# Mutating a minibinder against a Leptospira acyltransferase

A loop tryptophan is the most distinctive residue of this site on a Leptospira acyltransferase, where it sits near small residues and a stretch rich in lysine and arginine. The starting binder was a helical minibinder of 93 residues.

Target sequence (possibly a single domain): MGRLYLYGADGEIRIGNDCSINTNVVVGGSGGLISIGNDVLIGPNVVLRTADHGTELGELMRKQRHKRGTIIIEDDVWIASNVVVTKDVKISVGSVIAAGAVVTRDTEPYSVNAGIPAKKIGMRRK

Starting binder: GEEPFTLDDVKQQFEALKKMSDEQLESDLKMLLKIYDPDSLNFAFLIGVYYATLLMKAVGDEEEFIEFFKEQMKDPNLTAKEFERKFKERFLR

Co-folded model of the target and the binder:
Amino acid sequence: MGRLYLYGADGEIRIGNDCSINTNVVVGGSGGLISIGNDVLIGPNVVLRTADHGTELGELMRKQRHKRGTIIIEDDVWIASNVVVTKDVKISVGSVIAAGAVVTRDTEPYSVNAGIPAKKIGMRRK
Amino acid sequence: GEEPFTLDDVKQQFEALKKMSDEQLESDLKMLLKIYDPDSLNFAFLIGVYYATLLMKAVGDEEEFIEFFKEQMKDPNLTAKEFERKFKERFLR
């Protein structure tokens, strides 16, 4: 049984069918949207961040509002352990995100992505 | 295109995989083996790091594996099959 931790509870999470979400998956972001398609696998300790910290000079950190965004995870995606996905990223259908990657840009369908920041290192074999 | 899987990527993967249980590592490896392109050197390196991480707990030092990857990456003509053969020869027998 996985455990999903939600921060900023005024957002929306949509999850399709036949997904497996592992332990300590954290969804952070006030007012953001997380859309997860069908047949998605999410490994342990994955962080889906729909918001940035406010960093504007001249304002107290605790008073700065988090910027809200969207994360879209399409069908047949595998996100391995310890991955971080930042706001306004679409992980396209069939993509694989290798363990420990930080995904800051959209992925191509059926691509395999690794690194910090994540980059396409190949394509899935069909 | 595809970006090369560099020595820095190998090091980053080792750091990420060391945090995983043996059960999770083996499960991930089985998934990768189902989807990998056997002709892709990038995949051979990625899969190699998984095997190396599992082996570190039994026999090897991380630096020994890092040096092996570094040496193999010097060969501009290295194929995935040659890398896999060399890895097995050195560490798996």
């Amino acid at each position: 049984m996985g455990r999903l931790y939600l921060y900023g509870a005024d957002g929306e999470i949509r999850i399709g069918n036949d997904c497996s979400i592992n332990t300590n998956v954290v969804v952070g972001g006030s007012g953001g949207l997380i859309s997860i398609g069908n047949d998605v696998l999410i490994g342990p300790n994955v962080v889906l961040r729909t918001a940035d910290h406010g960093t504007e000079l001249g304002e107290l950190m605790r008073k700065q509002r988090h910027k809200r965004g969207t994360i879209i995870i399409e069908d047949d995606v595998w996100i391995a352990s310890n991955v971080v996905v930042t706001k306004d990223v679409k992980i396209s259908v069939g993509s694989v995100i290798a363990a420990g990657a930080v995904v800051t840009r959209d992925t191509e369908p059926y691509s395999v992505n690794a690194g910090i920041p994540a980059k396409k290192i190949g394509m899935r074999r069909k | 295109g595809e970006e090369p899987f560099t020595l820095d990527d190998v090091k980053q993967q080792f750091e990420a995989l060391k945090k995983m249980s043996d059960e999770q590592l083996e499960s991930d490896l089985k998934m990768l083996l189902k989807i990998y392109d056997p002709d892709s050197l990038n995949f051979a390196f990625l899969i190699g790091v998984y095997y190396a991480t599992l082996l570190m707990k039994a026999v090897g030092d991380e630096e020994e594996f890092i040096e092996f990857f570094k040496e193999q990456m010097k060969d501009p003509n290295l194929t995935a099959k040659e890398f896999e053969r060399k890895f097995k020869e050195r560490f798996l027998r």

All structures and binding outcomes here were computed, not measured. In each round, a script mutated the best design so far, called the parent.

## Round 1: p.Asp9Tyr + p.Ile35Pro + p.Tyr36Val

In this variant, predicted recognition of the target was far poorer than in the parent. Binder Asp9, in helix 1, had formed a salt bridge with target Lys119. Binder Ile35, in helix 2, had rested on target Trp78, Val96 and Arg124 and hydrogen-bonded backbone to backbone with Arg125, which the binder's Tyr36 only grazed. No reliable pose emerged. Tyrosine lacks the bridging charge and proline lacks a backbone NH, so either could have contributed.

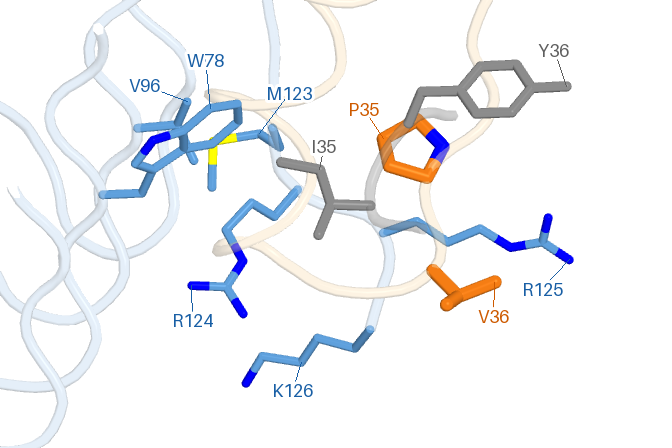
Binder p.Ile35Pro + p.Tyr36Val laid onto the parent's pose near target Trp78, Val96 and Arg125, with old side chains gray, new ones orange and target residues blue. These views use one predicted model apiece and draw its polar contacts as dashes; the discussion ignores those that don't recur across predictions.

## Round 2: p.Ala16Lys + p.Met31Ile

Relative to the parent, this pair made the predicted interaction weaker. Binder Ala16, in helix 1, had touched target Ala99, and binder Met31, in helix 2, had leaned on target Trp78. The variant could not be placed confidently. A long, charged lysine may fit poorly against alanine, and branched isoleucine may follow an indole ring less well than flexible methionine.

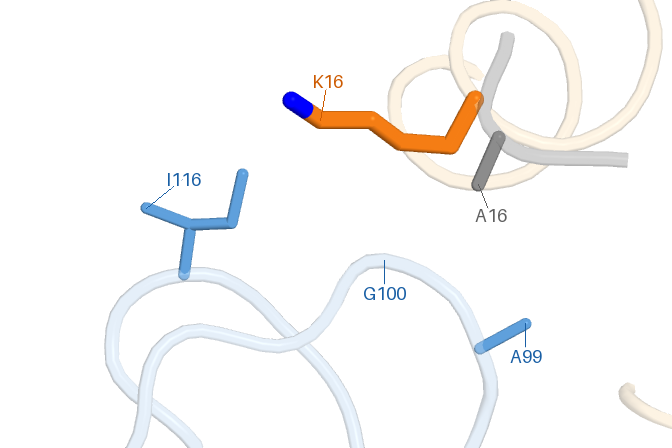
Binder p.Ala16Lys near target Ala99, Gly100 and Ile116.

## Round 3: p.Pro4Phe + p.Leu17Phe + p.Met31Phe

The model said these mutations weakened the interface. Binder Pro4, in the N-terminal loop, had hydrogen-bonded through its backbone to target Lys119. The binder's Leu17 had skimmed target Ala99, and its Met31 had covered target Trp78. The new pose was uncertain, though the rigid rings may have crowded the interface, or the loop may have needed proline's stiffness.

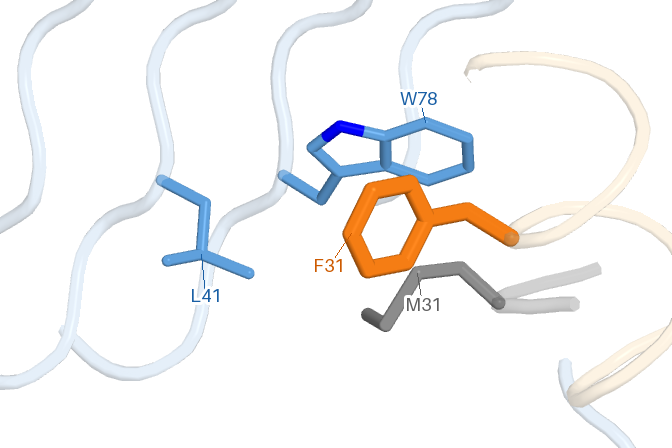
Binder p.Met31Phe beside target Leu41 and Trp78.

## Round 4: p.Glu3Pro + p.Leu32Asp

Predicted recognition was much poorer in this variant. Binder Glu3 had lain against target Lys119 and made a backbone-to-backbone hydrogen bond with Lys120, while binder Leu32, in helix 2, had contacted target Trp78. No dependable arrangement was found. Proline could have disrupted the backbone pairing, and aspartate would have brought a charge against the indole.

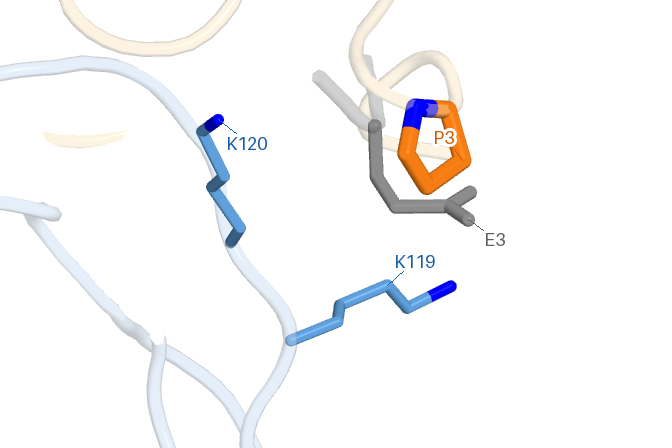
Binder p.Glu3Pro beside target Lys119 and Lys120.

## Round 5: p.Glu3Arg + p.Gln12Met

This set was predicted to underperform the parent. Binder Arg3 kept the backbone bond to target Lys120 and reached Ile121 and the backbone of Ala114. In helix 1, binder Met12 touched target Gly115 and Ile116 but gave up glutamine's hydrogen bond to the Gly100 backbone.

Binder Gln24 gained a bond to target Asn22, but target Lys119 lost its bonds to binder Pro4 and Asp9. Placing a positive charge beside that lysine may have cost more than the new contacts returned.

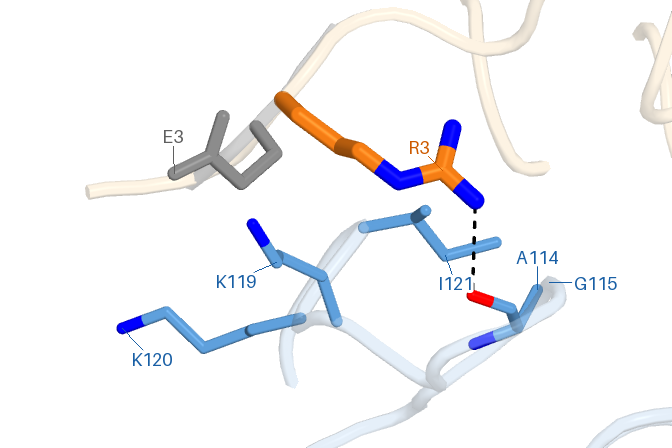
Binder p.Glu3Arg among target Ala114, Lys119, Lys120 and Ile121.

## Round 6: p.Glu2Lys + p.Glu3Leu + p.Gln24Trp

Computed recognition fell far below the parent's. Binder Glu2 had rested on target Ile121 and Gly122, binder Glu3 on target Lys119, and binder Gln24, in helix 2, on target Pro44. Without a trustworthy pose the cause stayed open. The N-terminus lost its acidic character beside the target's lysines, and tryptophan added considerable bulk.

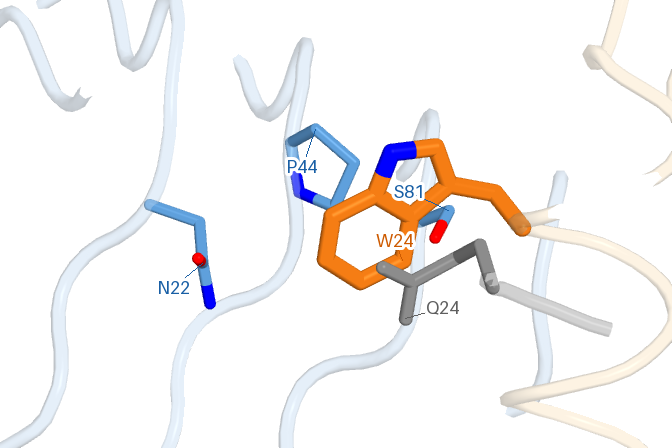
Binder p.Gln24Trp near target Asn22, Pro44 and Ser81.

## Round 7: p.Asp37Glu + p.Leu46Val

These mutations left the predicted interaction about as strong as before, so the parent was kept. Binder loop residue 37 still only brushed target Met123 and Arg125, now also Arg124, and residue 46, in helix 3, still just reached target Ile121. Binder Phe5 picked up target Ala114, and binder Phe43 picked up Ile121. Conservative swaps at such light contacts apparently mattered little.

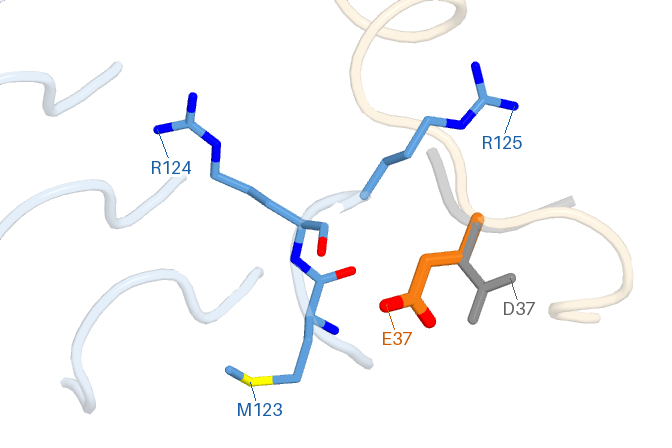
Binder p.Asp37Glu alongside target Met123, Arg124 and Arg125.

## Round 8: p.Met31Pro + p.Leu32Lys

According to the model, this pair weakened the interface severely. Both binder residues had lain against target Trp78, and the variant had no convincing pose. Proline probably distorted helix 2, while lysine put a charge where leucine had met the ring.

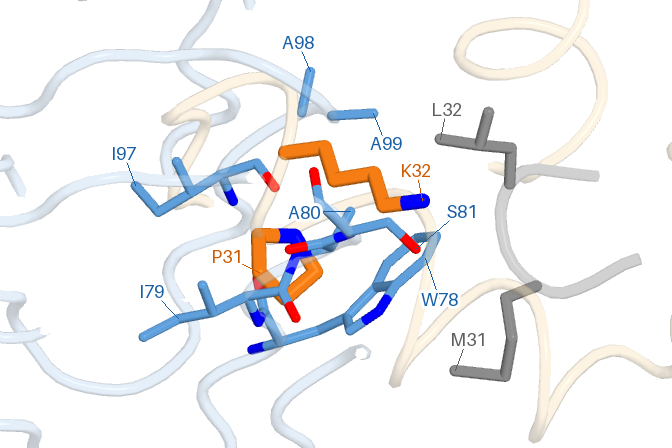
Binder p.Met31Pro + p.Leu32Lys laid onto the parent's pose near target Trp78, Ala80 and Ala98.

## Round 9: p.Phe5Leu + p.Gln13Arg

Recognition was predicted to be far poorer here. Binder Phe5, in the N-terminal loop, had covered target Ile121, and binder Gln13, in helix 1, had lightly touched target Ala98, Ala99 and Ala114. The complex could not be modelled with confidence. Leucine offers less surface than phenylalanine, and the alanines offer no countercharge for arginine.

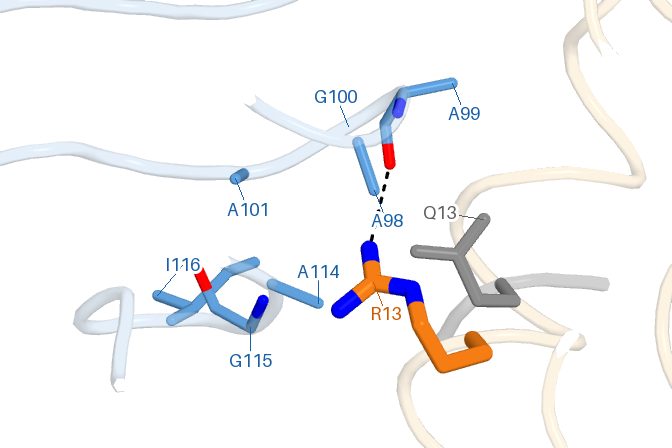
Binder p.Gln13Arg near target Ala98, Ala99 and Ala114.

## Round 10: p.Glu2Val + p.Gln12Glu + p.Asn42His

This combination was expected to trail the parent by a wide margin. Binder Glu2 had contacted target Ile121 and Gly122. Binder Gln12 and Asn42, the latter in helix 3, had hydrogen-bonded to the backbones of target Gly100 and Ile121, respectively. The pose was unresolved, so no single mutation could be blamed, although glutamate cannot replace glutamine as a hydrogen-bond donor.

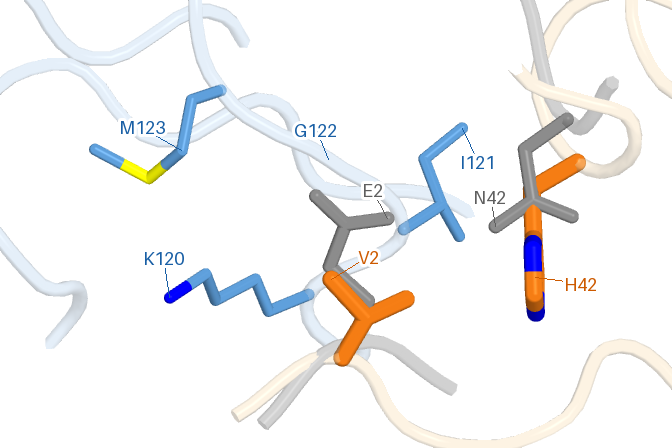
Binder p.Glu2Val + p.Asn42His around target Lys120, Ile121, Gly122 and Met123.

## Round 11: p.Glu3Tyr + p.Asp28Met

Modelled recognition was much worse than the parent's. Binder Glu3 had flanked target Lys119, and binder Asp28, in helix 2, had sat against target Trp78. No credible placement resulted. Tyrosine removed a charge suited to the lysine, and methionine may have been too long or too nonpolar for the spot beside the tryptophan.

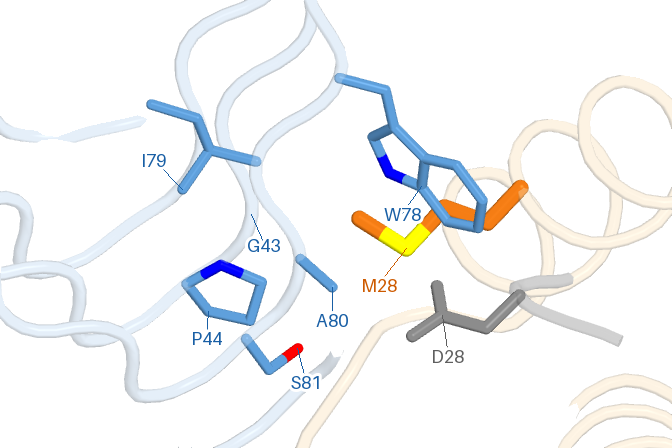
Binder p.Asp28Met near target Pro44, Trp78 and Ser81.

## Round 12: p.Ala16His + p.Ile35Glu

Compared with the parent, this pair made the predicted interaction far weaker. Binder Ala16 had fitted against target Ala99, and binder Ile35 against target Trp78, Val96 and Arg124. The variant's position was indeterminate. Histidine may have been too bulky, and glutamate, despite the nearby arginines, would be a poor partner for tryptophan and valine.

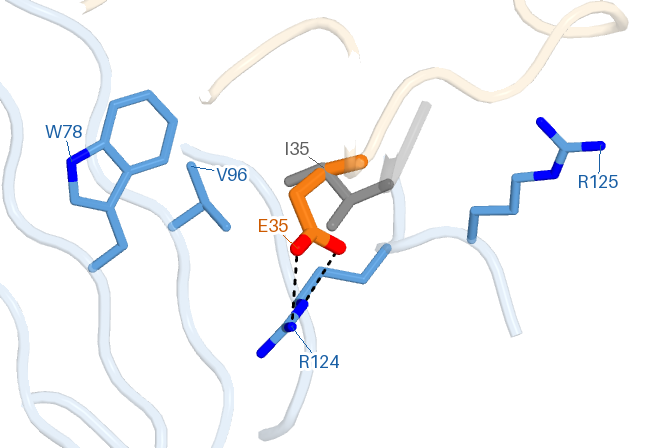
Binder p.Ile35Glu among target Trp78, Val96, Arg124 and Arg125.

## Round 13: p.Glu2Tyr + p.Ile35Leu + p.Tyr51Met

The model indicated a weaker interface. Binder Tyr2 spread across target Lys120 through Met123, more than glutamate had covered. Binder Leu35 kept target Trp78 and Arg124 but lost Val96 and the backbone bond to Arg125. Binder position 51, in helix 3, made no lasting target contact either way. The losses at 35 suggested that isoleucine's shape mattered beyond its hydrophobicity.

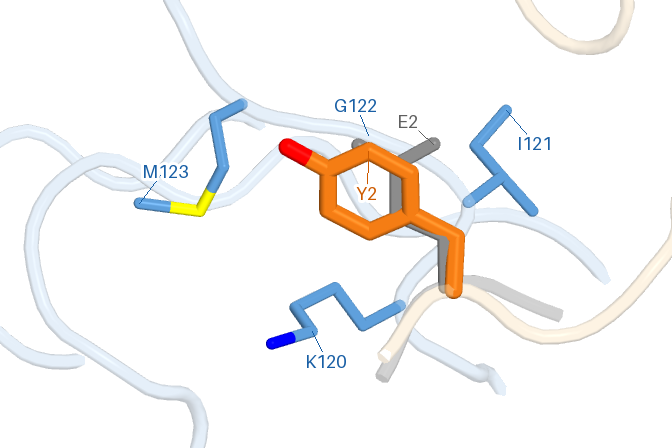
Binder p.Glu2Tyr along target Lys120, Ile121, Gly122 and Met123.

## Round 14: p.Ala16Val + p.Leu33Glu

Predicted recognition was better in this variant, which became the parent. Binder Val16 kept target Ala99 and added Gly100. Binder Glu33, in helix 2, came just within reach of target Arg125, where leucine had made no sustained target contact. Binder Tyr36 gained a backbone bond to Arg125, while binder Ile35 slipped off target Trp78.

Valine may have filled space that lysine and histidine overfilled, and glutamate may have complemented the arginine. Neither was tested alone.

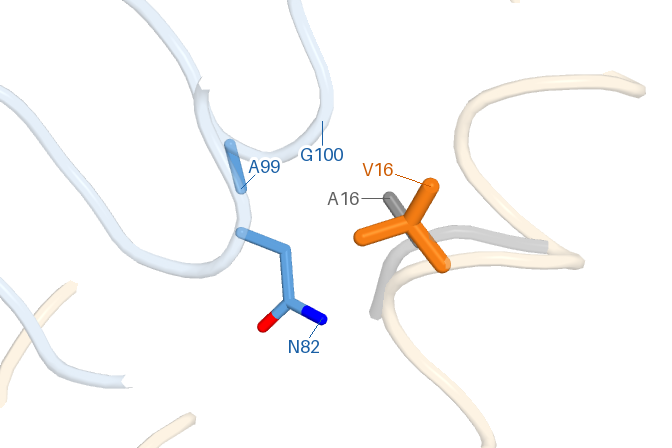
Binder p.Ala16Val near target Asn82, Ala99 and Gly100.

## Round 15: p.Tyr36Ala + p.Asn42His + p.Phe43Val

This set was predicted to outperform the parent and was carried forward. Binder Ala36 lost the backbone bond to target Arg125, and binder His42 stayed on target Ile121 without asparagine's hydrogen bond. In helix 3, binder Val43 kept target Val112 and traded Gly122 and Met123 for Ile121.

Elsewhere, binder Asp28 gained a bond to the target's Ser81 backbone, Glu2 reached target Lys120, and Met20 reached target Ala99. Binder Val16 left target Ala99, and binder Ile35 left target Arg124. Smaller side chains may have let the binder settle differently. Since p.Asn42His also appeared in round 10, it evidently did not decide the outcome alone.

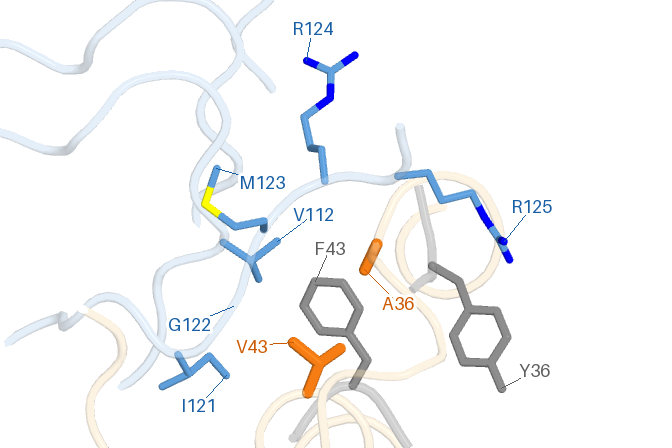
Binder p.Tyr36Ala + p.Phe43Val near target Val112, Ile121, Met123 and Arg125.

## Round 16: p.Phe5Asn + p.Ile35Gln + p.Asp37Gln

Computed recognition was far poorer than in the new parent. Binder Asn5 lost phenylalanine's hold on target Ile121. Binder Gln35 hydrogen-bonded to target Arg124 but abandoned Trp78 and Val96, both touched by Ile35 in this parent. Binder Gln37 kept its backbone bond to target Met123 and added one to the Arg124 backbone.

Binder Ala36 gained a bond to target Arg125, but binder Glu2 and Pro4 lost contacts. The added hydrogen bonds apparently could not replace nonpolar packing.

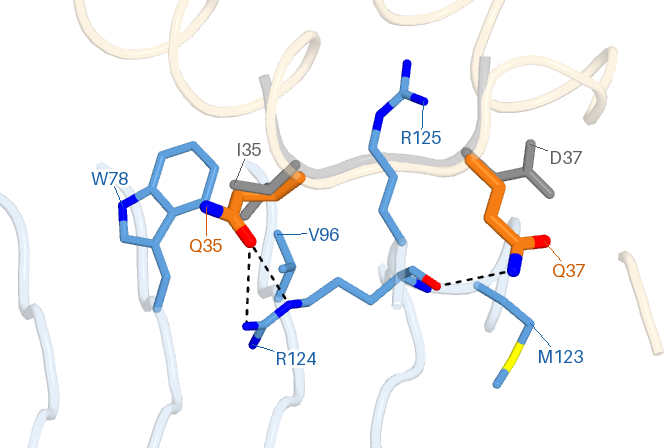
Binder p.Ile35Gln + p.Asp37Gln near target Trp78, Val96, Met123 and Arg124.

## Round 17: p.Glu3Trp + p.Asp28Phe

These mutations made the predicted interaction much weaker. Binder Glu3 had adjoined target Lys119, while binder Asp28 had touched target Trp78 and hydrogen-bonded to both the side chain and backbone of Ser81. No firm pose was obtained. Phenylalanine cannot make those bonds, and tryptophan removed the negative charge beside the lysine.

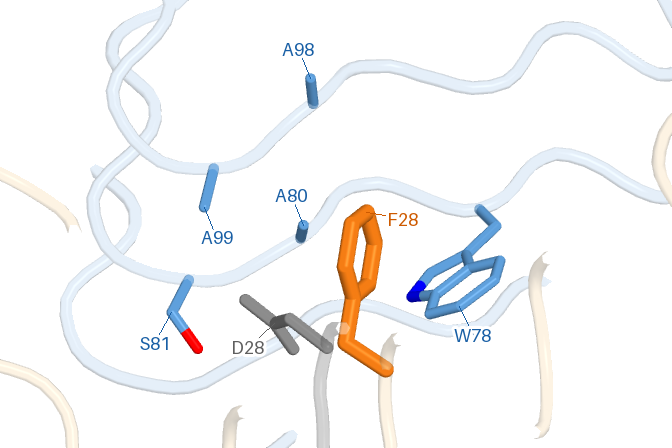
Binder p.Asp28Phe near target Trp78, Ala80 and Ser81.

## Round 18: p.Gln24Tyr + p.Leu32Ser

The model said this pair strengthened the interface, and it was kept. Binder Tyr24 stayed on target Pro44 but gave up glutamine's hydrogen bond to Asn82. Binder Ser32 only skimmed target Trp78. Binder Phe5, Leu17 and Leu46 gained packing on target Ala114, Ala99 and Ala98, respectively, while binder Ser40 lost a bond to the target's Ile121 backbone.

Aromatic rings often stack well on proline, and a small, neutral serine may have allowed a closer fit without the charge of aspartate or lysine. Their separate contributions remained unknown.

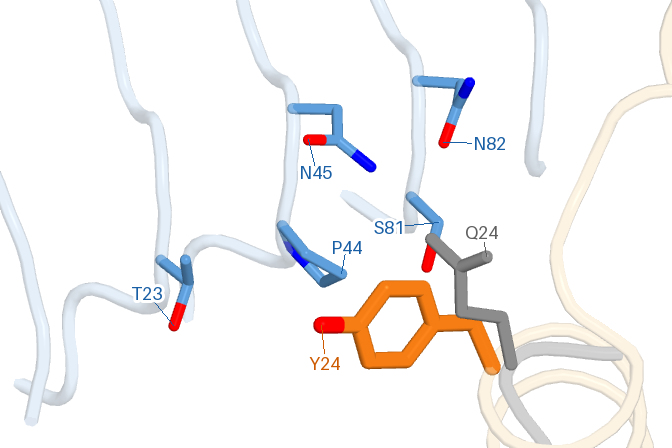
Binder p.Gln24Tyr near target Pro44, Asn45, Ser81 and Asn82.

## The resulting design

The round 18 variant was the best overall, with a confidently modelled interface and predicted binding far better than at the start. It carried p.Ala16Val + p.Gln24Tyr + p.Leu32Ser + p.Leu33Glu + p.Tyr36Ala + p.Asn42His + p.Phe43Val.

Final binder: GEEPFTLDDVKQQFEVLKKMSDEYLESDLKMSEKIADPDSLHVAFLIGVYYATLLMKAVGDEEEFIEFFKEQMKDPNLTAKEFERKFKERFLR

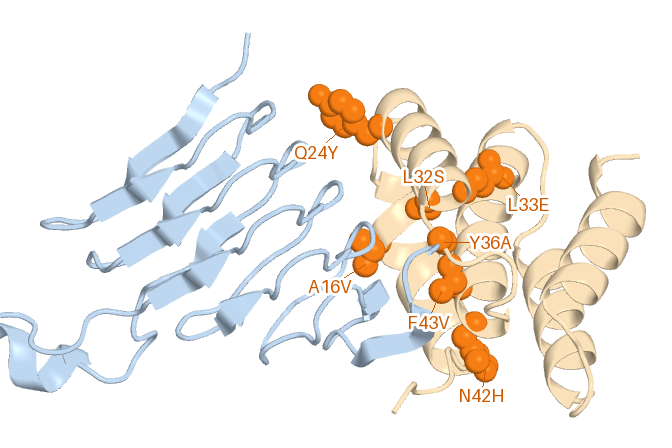
The whole final complex, with the target pale blue, the binder pale orange and the side chains changed from the start as orange spheres.

## What this target wants from a binder

Every variant combined mutations, so these preferences are inferences. Along target Lys119 to Ile121, the predictions favored an acidic N-terminal region: binder Glu2, Glu3 with its backbone pairing, and Asp9 with its salt bridge. They also favored nonpolar cover on target Ile121 from binder Phe5, Val43 and Leu46.

Around target Trp78, they favored binder Met31, Asp28 bonded to target Ser81, and Ile35, which also reached target Val96 and paired with the Arg125 backbone. The best design had tyrosine at binder position 24 against target Pro44, compact residues at 16, 32 and 36, and Leu17, Met20 and Tyr50 over target Ala99.

The predictions argued against proline in helix 2, charge at binder position 32, large residues at 16 or 28, loss of the acid at 3, and trading the nonpolar packing at 5 and 35 for polar side chains.